# Editing a nanobody against a DUF1488 protein

A lysine on one of the target's helices meets acidic side chains, backbone atoms and a leucine of the starting nanobody, while a patch of hydrophobic target residues lies beside it. The target is a DUF1488 domain-containing protein from Oxalobacteraceae. All structures and binding outcomes here are computed predictions, and none comes from an assay.

Target sequence: MNQQISPTLTDSGVLFTVTVDSLRHQCLIQKDALMQLTGSQPGNADLDEMTVFRSFEGKISGVARRLVAAGVQGGPLVLTRNTFAAPPVAS

Starting nanobody: QVQLVESGGGSAQPGGSLRLSCAVSGSTSDIDVVGWFRQAPGKQRELVARIYTPLNKPNYADSVKGRFTISRDNGWNTVYLQSNSLKPEDSAVYYCNVRELNELAPRIYDYWGQGTQVTVSS

The two are predicted to dock like this:
């Protein structure tokens, strides 16, 4: 039951795993995407990426699972700032 | 749809205190970040304090550290800002902000209240 790999902070963002159809998929959420979730400026020194990840973890994982289920591939599957952005012309 | 109503603003003397409240209502149960911002005349809106709600971890602007405390009451969907040792430079309209990641879209939503005035006499 406790086979989840703990999220890990890297130079590129936070690595984590999701399970879809009993298969684990490695995912990376980039630092820019984490910054977008908080509304913080890129390079903001008081942004703690792991704290942001933990705060949004369930929703980030849900997005990743839906992308995997839709057939999006990656090793790792990368979530970018565009993954969470509003459409360019919508407000 | 989330709606925010601020209250608790008013006038204070230097060194005084005010407790601001933000009532959060609407159809969402998954609020990710709550916070207080303020805007003085002729200035840009600035962060005062925020909480990353799942971890209940506060973050403060340097100008208010040690004087202001953000908190919330999970049972009543209310966010508070206890504003102590008030200074004239704290005079501003204070806005409550809620941020939500809607994972279905996916999309980030920001919600703002109408604001409550805080005035600290010189």
């Amino acid at each position: 039951m406790n086979q989840q790999i703990s999220p890990t902070l890297t130079d590129s963002g936070v690595l984590f795993t999701v399970t879809v159809d009993s298969l684990r998929h490695q995912c990376l959420i980039q630092k820019d995407a984490l910054m977008q979730l908080t509304g913080s400026q890129p390079g903001n020194a008081d942004l703690d990426e792991m704290t942001v990840f933990r705060s949004f973890e369930g929703k980030i994982s849900g997005v990743a699972r839906r992308l995997v289920a839709a057939g999006v591939q990656g090793g790792p599957l990368v979530l970018t700032r565009n993954t969470f952005a509003a459409p360019p012309v919508a407000s | 749809q989330v709606q925010l109503v601020e209250s608790g603003g008013g006038s204070a003397q230097p060194g005084g205190s005010l407790r601001l409240s933000c009532a959060v209502s609407g159809s969402t149960s998954d609020i990710d970040v709550v916070g207080w911002f303020r805007q003085a005349p002729g200035k840009q809106r600035e962060l005062v304090a925020r909480i990353y709600t799942p971890l209940n971890k506060p973050n403060y602007a340097d100008s208010v550290k040690g004087r202001f405390t953000i908190s919330r009451d999970n049972g009543w969907n209310t966010v508070y800002l206890q504003s102590n040792s008030l200074k004239p430079e704290d005079s501003a309209v204070y806005y409550c902000n809620v941020r939500e990641l809607n994972e279905l879209a996916p999309r980030i939503y920001d919600y703002w209240g109408q604001g409550t005035q805080v005035t600290v006499s010189s």

Numbering runs sequentially along each chain, without an antibody scheme, making that lysine Lys59. Each step edits the binder and is compared with the incumbent, the best design so far.

## 1. Pro54→Ala

Pro54, in the binder's CDR2 loop, rests against target Ser55. Does Pro54→Ala weaken the predicted interaction?

Result: No, the modelled interaction tightens, and the edit is kept. Ala54 still meets Ser55, and binder Asn59 now reaches target Asp46. Removing proline's backbone constraint may let the loop settle better.

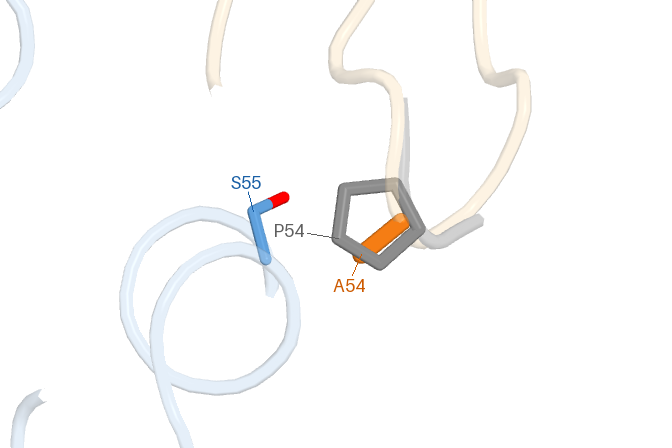
Pro54→Ala beside target Ser55, with the old side chain gray, the new one orange and the target blue. The close-ups each come from a single predicted structure, whose polar contacts are dashed; the text goes by what most predictions agree on, which may be fewer bonds.

## 2. Pro106→Ala + Arg107→Val

In CDR3, Pro106 touches target Val63 and Phe84, while Arg107 only grazes Phe84, Ala85 and Ala86. May I ask whether Pro106→Ala + Arg107→Val reduces the predicted hold?

Result: No, the computed hold becomes firmer, and both edits join the incumbent. Ala106 keeps Val63, loses Phe84 and forms a backbone hydrogen bond with target Ala85. Val107 lies along target Ala85, Ala86 and Pro87. Alanine has the backbone NH that proline lacks, and valine suits a nonpolar loop, so either edit could be responsible.

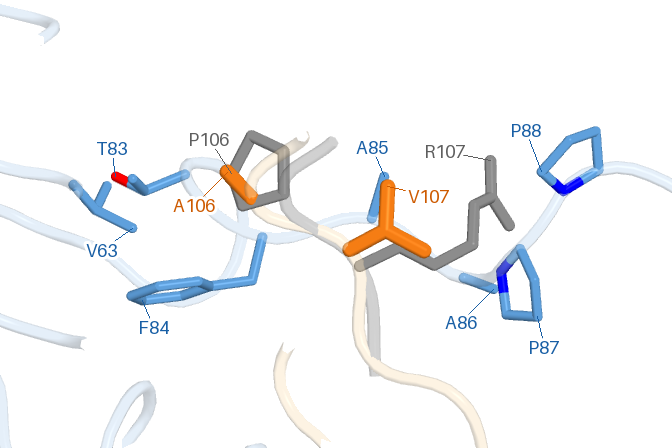
Pro106→Ala + Arg107→Val with target Val63 and the stretch from Thr83 to Pro88.

## 3. Asp32→Arg + Leu101→Gln

Asp32 in CDR1 touches target Phe56 and forms a salt bridge with Lys59. Leu101 in CDR3 sits among target Leu37, Phe56, Lys59 and Phe84. Might the Asp32→Arg + Leu101→Gln variant be expected to bind more poorly?

Result: Yes, far poorer binding is expected, and the incumbent stays. No reliable bound arrangement emerges. A positive charge facing Lys59 and a polar amide in the hydrophobic patch are both plausible causes.

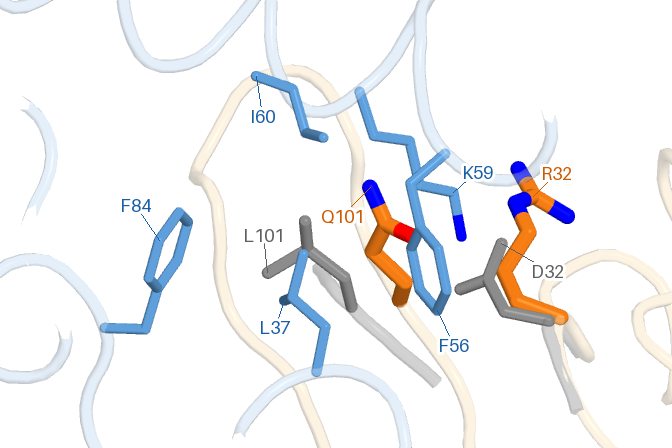
Asp32→Arg + Leu101→Gln laid onto the earlier pose, with target Leu37, Phe56, Lys59 and Phe84.

## 4. Tyr52→His

Tyr52 in CDR2 contacts target Thr38, Thr51, Val52 and Ser55. Would Tyr52→His likely compromise the modelled hold?

Result: Yes, the predicted hold suffers, and the edit is dropped. His52 keeps Thr38 and Ser55, hydrogen-bonds to the latter and reaches target Leu47, but leaves Thr51 and Val52. Binder Arg99 also loses target Gly39. A smaller, more polar ring may cover this surface less well, despite the new bond.

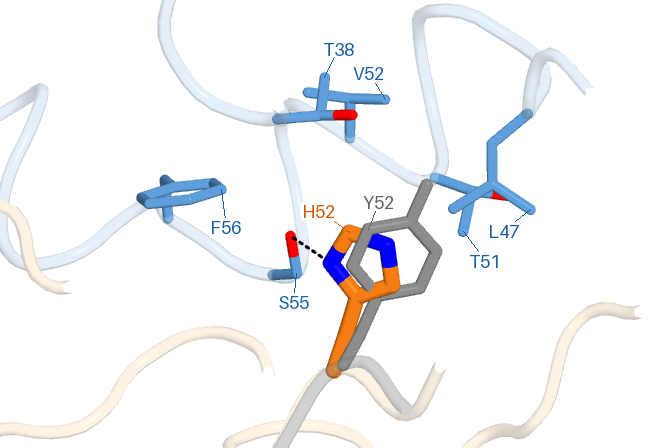
Tyr52→His among target Thr38, Leu47, Thr51, Val52 and Ser55.

## 5. Asp30→Ser

In this incumbent, Asp30 of CDR1 engages target Lys59 through a backbone hydrogen bond and a salt bridge. Does Asp30→Ser weaken the predicted interaction?

Result: Yes, it greatly weakens the computed interaction, so Asp30 stays. The backbone bond survives, but the salt bridge goes and the binder shifts. Binder Tyr52 loses target Thr51, Leu55 loses target Ser55, and Arg99 loses its bond to target Leu37. The charge may help position the binder.

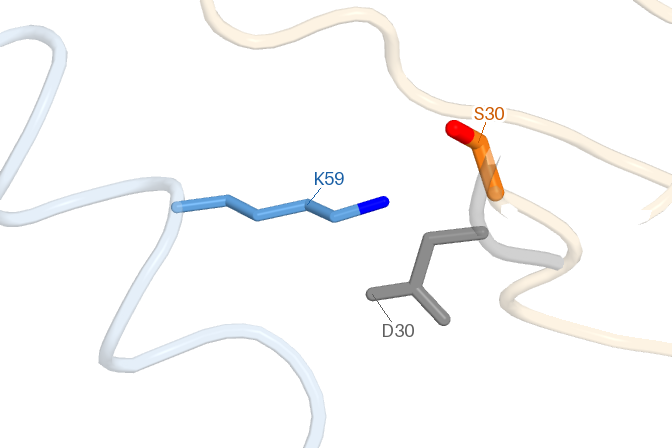
Asp30→Ser next to target Lys59.

## 6. Leu55→Arg + Glu103→Arg

Leu55 in CDR2 touches target Ser55, and Glu103 in CDR3 lies against target Lys59. If you don't mind my asking, does Leu55→Arg + Glu103→Arg reduce the predicted hold?

Result: Yes, the modelled hold is sharply reduced, and neither edit is kept. The binder cannot be placed with confidence. Added positive charge near target Arg54, Lys59 and Arg66 may be repelled, though neither edit is tested alone.

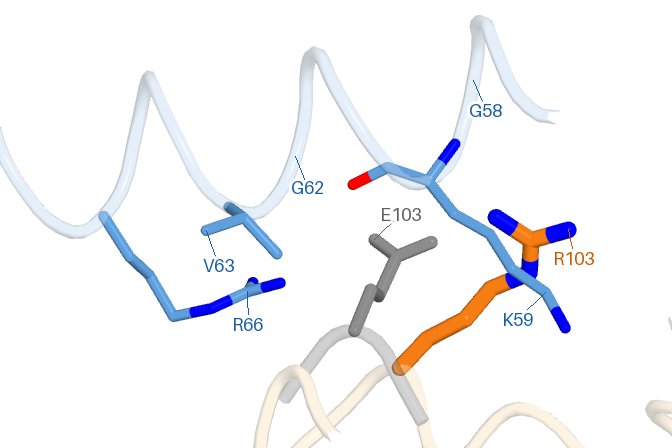
Glu103→Arg laid onto the earlier pose, near target Lys59, Val63 and Arg66.

## 7. Glu103→Asp

Glu103→Asp shortens the binder side chain that leans on target Lys59 while keeping its charge. Might this variant be expected to bind more poorly?

Result: No; predicted binding is similar, and the incumbent keeps Glu103. Asp103 still touches Lys59, suggesting that the acid's exact length matters little.

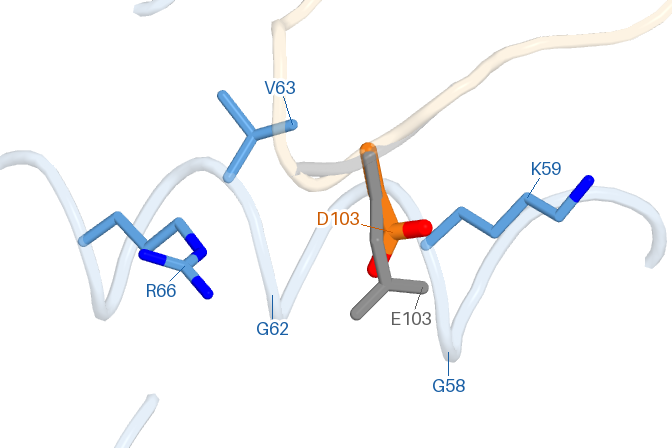
Glu103→Asp with target Lys59, Gly62 and Arg66.

## 8. Ala106→Trp

Binder Ala106 touches target Val63 and pairs its backbone with Ala85. Would Ala106→Trp likely compromise the modelled hold?

Result: Yes, a looser hold is predicted, and Ala106 remains. Trp106 keeps those contacts and adds target Leu67, but binder Arg99 loses target Gly39 and its bond to Leu37. The bulky ring may displace other parts of CDR3.

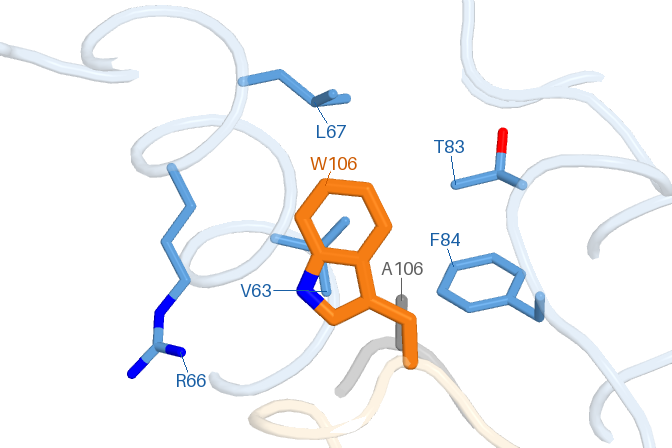
Ala106→Trp beside target Val63, Leu67 and Phe84.

## 9. Leu101→Gly

Binder Leu101 nestles among target Leu37, Phe56 and Phe84, and both touches and hydrogen-bonds to Lys59, the bond coming from its backbone. Does Leu101→Gly weaken the predicted interaction?

Result: Yes, the computed interaction weakens severely, and the edit is discarded. No dependable complex is found. Glycine probably leaves the hydrophobic patch unfilled and may also loosen the loop.

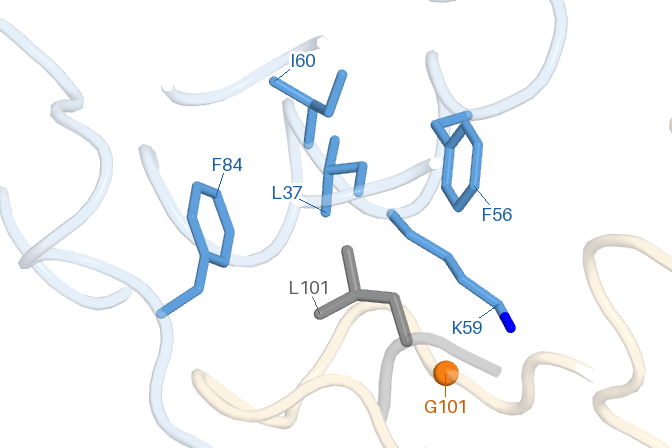
Leu101→Gly laid onto the earlier pose, amid target Leu37, Phe56, Lys59 and Phe84.

## 10. Tyr52→Trp + Arg99→Pro

Binder Tyr52 covers target Thr38, Thr51, Val52 and Ser55. Arg99 in CDR3 hydrogen-bonds to the backbone of target Gln36 and Leu37 and touches Thr38 and Gly39. May I ask whether Tyr52→Trp + Arg99→Pro reduces the predicted hold?

Result: Yes, the predicted hold is greatly reduced, and the incumbent stands. The variant's placement is uncertain. Proline cannot donate arginine's hydrogen bonds, and tryptophan may be too large, but their effects cannot be separated.

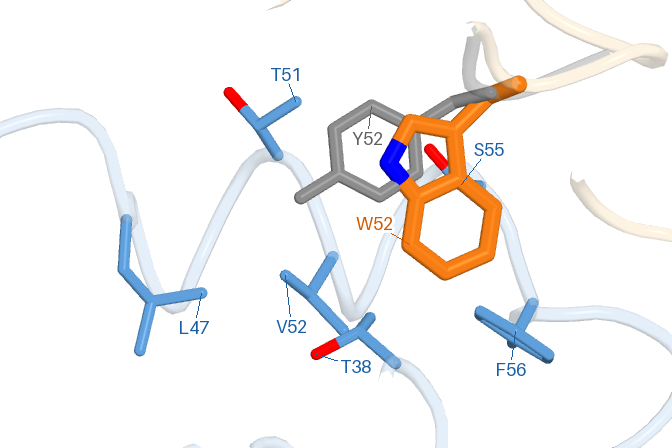
Tyr52→Trp laid onto the earlier pose, with target Thr38, Thr51, Val52 and Ser55.

## 11. Ala54→Lys + Leu101→Lys

Binder Ala54 meets target Ser55, while Leu101 occupies the hydrophobic patch beside target Lys59. Might the Ala54→Lys + Leu101→Lys variant be expected to bind more poorly?

Result: Yes, much poorer binding is expected, and both edits are dropped. There is no trustworthy pose to inspect. Burying a positive charge beside Lys59 is probably costly, though Lys54 may contribute.

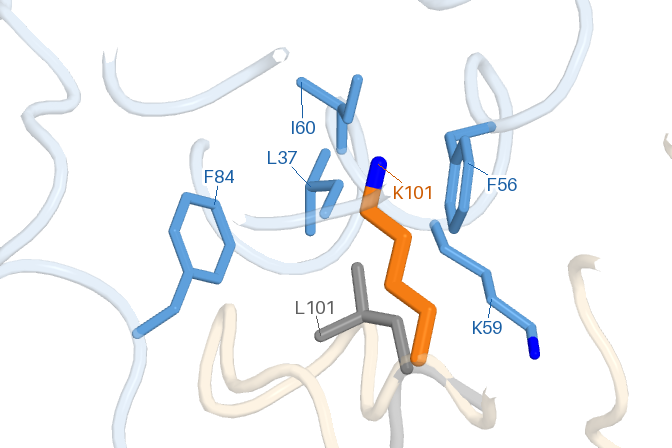
Leu101→Lys laid onto the earlier pose, facing target Leu37, Phe56, Lys59 and Phe84.

## 12. Val33→Ala + Glu103→Val

Val33 in CDR1 touches target Phe56, and binder Glu103 touches target Lys59. Would Val33→Ala + Glu103→Val likely compromise the modelled hold?

Result: Yes, the computed hold is badly compromised, and the incumbent is unchanged. The binder finds no convincing position. Less cover over Phe56, the loss of an acid near Lys59, or both could explain it.

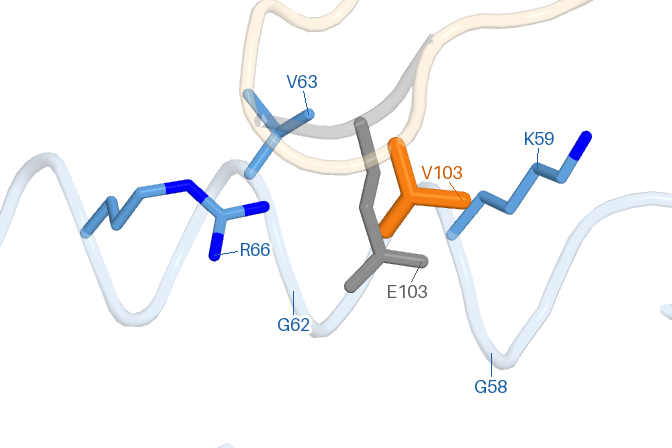
Glu103→Val laid onto the earlier pose, near target Lys59, Val63 and Arg66.

## 13. Ile108→Tyr

Ile108 in CDR3 fits against target Gln36, Leu37 and Phe84, and its backbone bonds to that of Ala85. Does Ile108→Tyr weaken the predicted interaction?

Result: Yes, the modelled interaction is far weaker, so Ile108 stays. The new contacts cannot be read reliably. Tyrosine's long, polar-tipped ring may not fit a space that suits isoleucine.

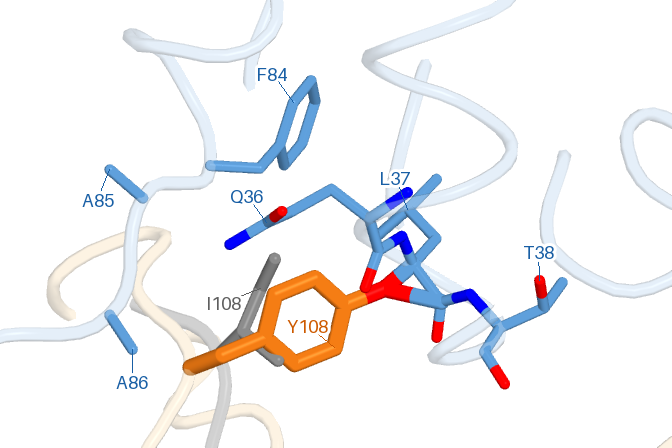
Ile108→Tyr with target Gln36, Leu37, Phe84 and Ala85.

## 14. Leu101→Trp + Leu104→Gly

Binder Leu101 lies against target Leu37, Phe56, Lys59 and Phe84, while Leu104, also in CDR3, meets target Arg66. Forgive my asking, but does Leu101→Trp + Leu104→Gly reduce the predicted hold?

Result: Yes, the expected hold falls steeply, and neither edit survives. No clear binding geometry emerges. Tryptophan may overfill the patch, while glycine removes the side chain that met Arg66.

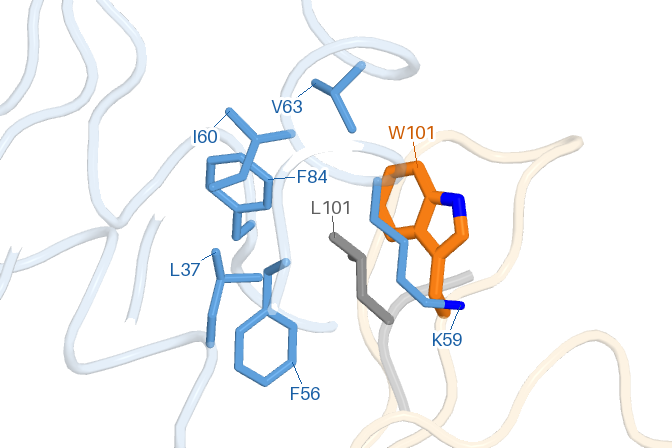
Leu101→Trp among target Leu37, Phe56, Lys59 and Phe84.

## 15. Tyr52→Phe + Leu104→Phe

Binder Tyr52 contacts target Thr38, Thr51, Val52 and Ser55, and binder Leu104 contacts target Arg66. Might the Tyr52→Phe + Leu104→Phe variant be expected to bind more poorly?

Result: No; it is predicted to bind better and becomes the incumbent. Phe52 touches target Thr38, Leu47 and Ser55, and Phe104 stays against Arg66. Binder Arg99 loses target Gly39, and Val107 loses target Ala86. His52 reached the same neighbors and fared worse, so a nonpolar ring may suit them better. Alternatively, the gain may come from Phe104, whose aromatic face could attract the arginine's charge.

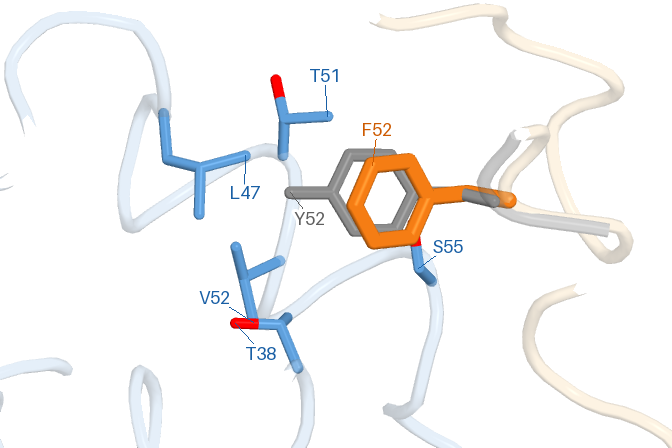
Tyr52→Phe beside target Thr38, Leu47 and Ser55.

## 16. Phe52→Pro + Tyr109→Phe

Binder Phe52 rests on target Thr38, Leu47 and Ser55, and Tyr109 in CDR3 touches target Pro87. Would Phe52→Pro + Tyr109→Phe likely compromise the modelled hold?

Result: Yes, a far weaker hold is predicted, and the pair is rejected. Pro52 only brushes Ser55, and Phe109 makes no lasting contact. Binder Asn59 gains target Asp46, but binder Arg50 and Glu103 lose hydrogen bonds to target Thr38 and Arg66, respectively, and Lys57 leaves target Thr51. Losing the aromatic ring may unsettle CDR2, though the missing hydroxyl at 109 could also matter.

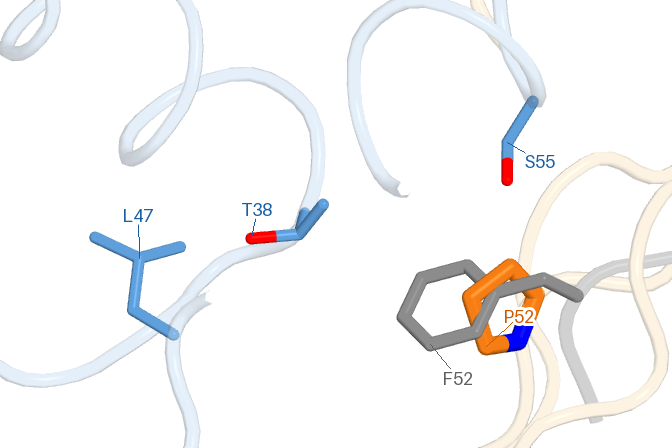
Phe52→Pro with target Thr38, Leu47 and Ser55.

## 17. Asp30→Ser + Phe104→Gly

Binder Asp30 now shows only its backbone bond to target Lys59, and Phe104 lies against target Arg66. Does Asp30→Ser + Phe104→Gly weaken the predicted interaction?

Result: Yes, it weakens the computed interaction, and the incumbent remains. Ser30 keeps the backbone bond, while Gly104 scarcely reaches Arg66. Both lost charge and lost packing may count. The drop is smaller than in step 5, perhaps because this incumbent has no Asp30 salt bridge to lose.

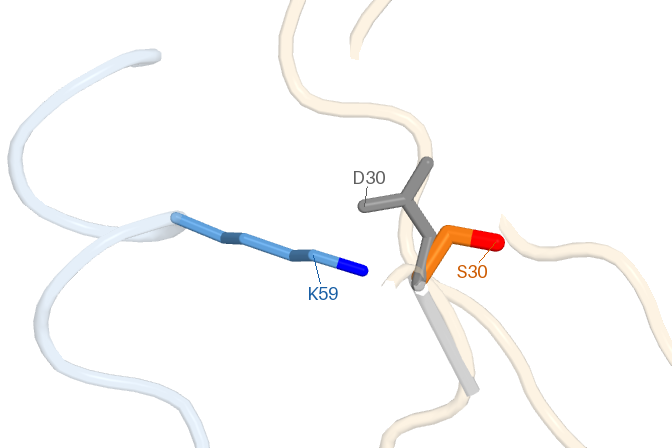
Asp30→Ser facing target Lys59.

## 18. Asn59→Tyr + Phe104→Leu

Asn59 in CDR2 skims target Asp46 and Leu47, while binder Phe104 meets target Arg66. May I ask whether Asn59→Tyr + Phe104→Leu reduces the predicted hold?

Result: Yes, the modelled hold is reduced, and neither edit is kept. Tyr59 settles against Leu47 and Leu104 still meets Arg66, but binder Lys57 loses target Thr51. This fits a preference for an aromatic ring at 104, although Tyr59 could instead be disturbing CDR2.

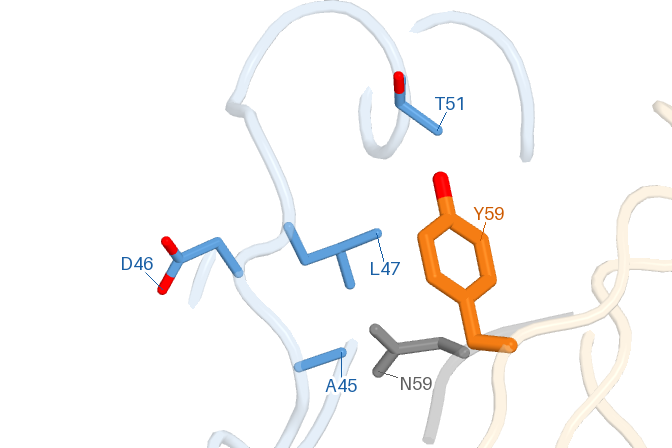
Asn59→Tyr near target Asp46, Leu47 and Thr51.

## 19. Val33→Ile

Binder Val33 touches target Phe56, and Val33→Ile lengthens it by one carbon. Might this variant be expected to bind more poorly?

Result: No; better binding is predicted, and the edit is kept. Ile33 retains Phe56 and also reaches target Thr38, probably filling a small gap.

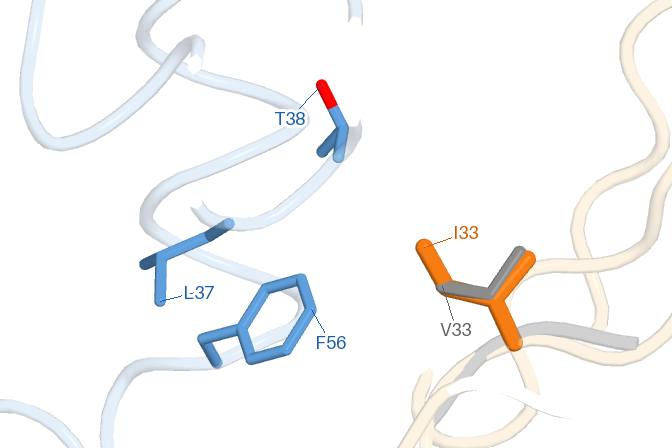
Val33→Ile with target Leu37, Thr38 and Phe56.

## Which design comes out best?

The best design carries Val33→Ile + Tyr52→Phe + Pro54→Ala + Leu104→Phe + Pro106→Ala + Arg107→Val. It is predicted to bind far better than the starting nanobody, and its interface is modelled with confidence.

Final sequence: QVQLVESGGGSAQPGGSLRLSCAVSGSTSDIDIVGWFRQAPGKQRELVARIFTALNKPNYADSVKGRFTISRDNGWNTVYLQSNSLKPEDSAVYYCNVRELNEFAAVIYDYWGQGTQVTVSS

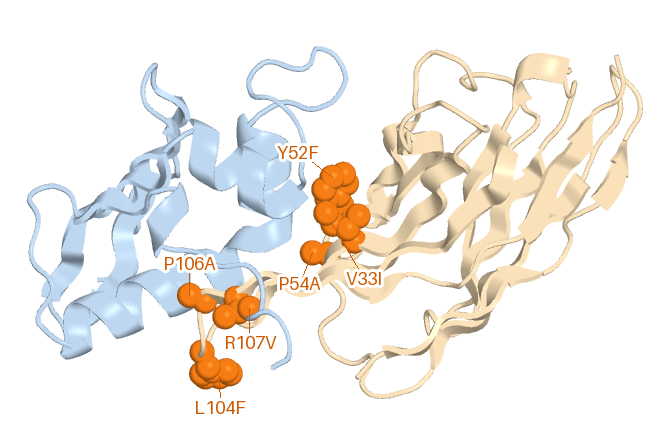
The final complex, with the target pale blue, the binder pale orange and side chains that differ from the start as orange spheres.

## What does this target want from a binder?

The predictions favor medium-sized aliphatic side chains over the target's Leu37, Phe56 and Phe84 patch: binder Leu101, Ile108 and Ile33, each supported by a single edit. Around target Lys59 they favor acids at binder positions 30, 32 and 103. The evidence is most direct for Asp30, and either acid serves at 103. Binder Arg50 and Arg99 supply hydrogen bonds to the target backbone from Gln36 to Thr38, though neither is tested alone.

Around this core, the favored binder has alanine at 54, alanine and valine at 106 and 107 beside the backbone pairing with target Ala85, and phenylalanines at 52 and 104, facing target Leu47 and Arg66. The credit within each of those pairs remains unresolved.

The predictions disfavor emptying position 101, large rings at 106 or 108, and histidine at 52. Combinations that add positive charge near target Lys59, make binder position 101 polar or bulky, or put proline at 52 or 99 also fare poorly. A new contact is worth pursuing only if the whole interface benefits.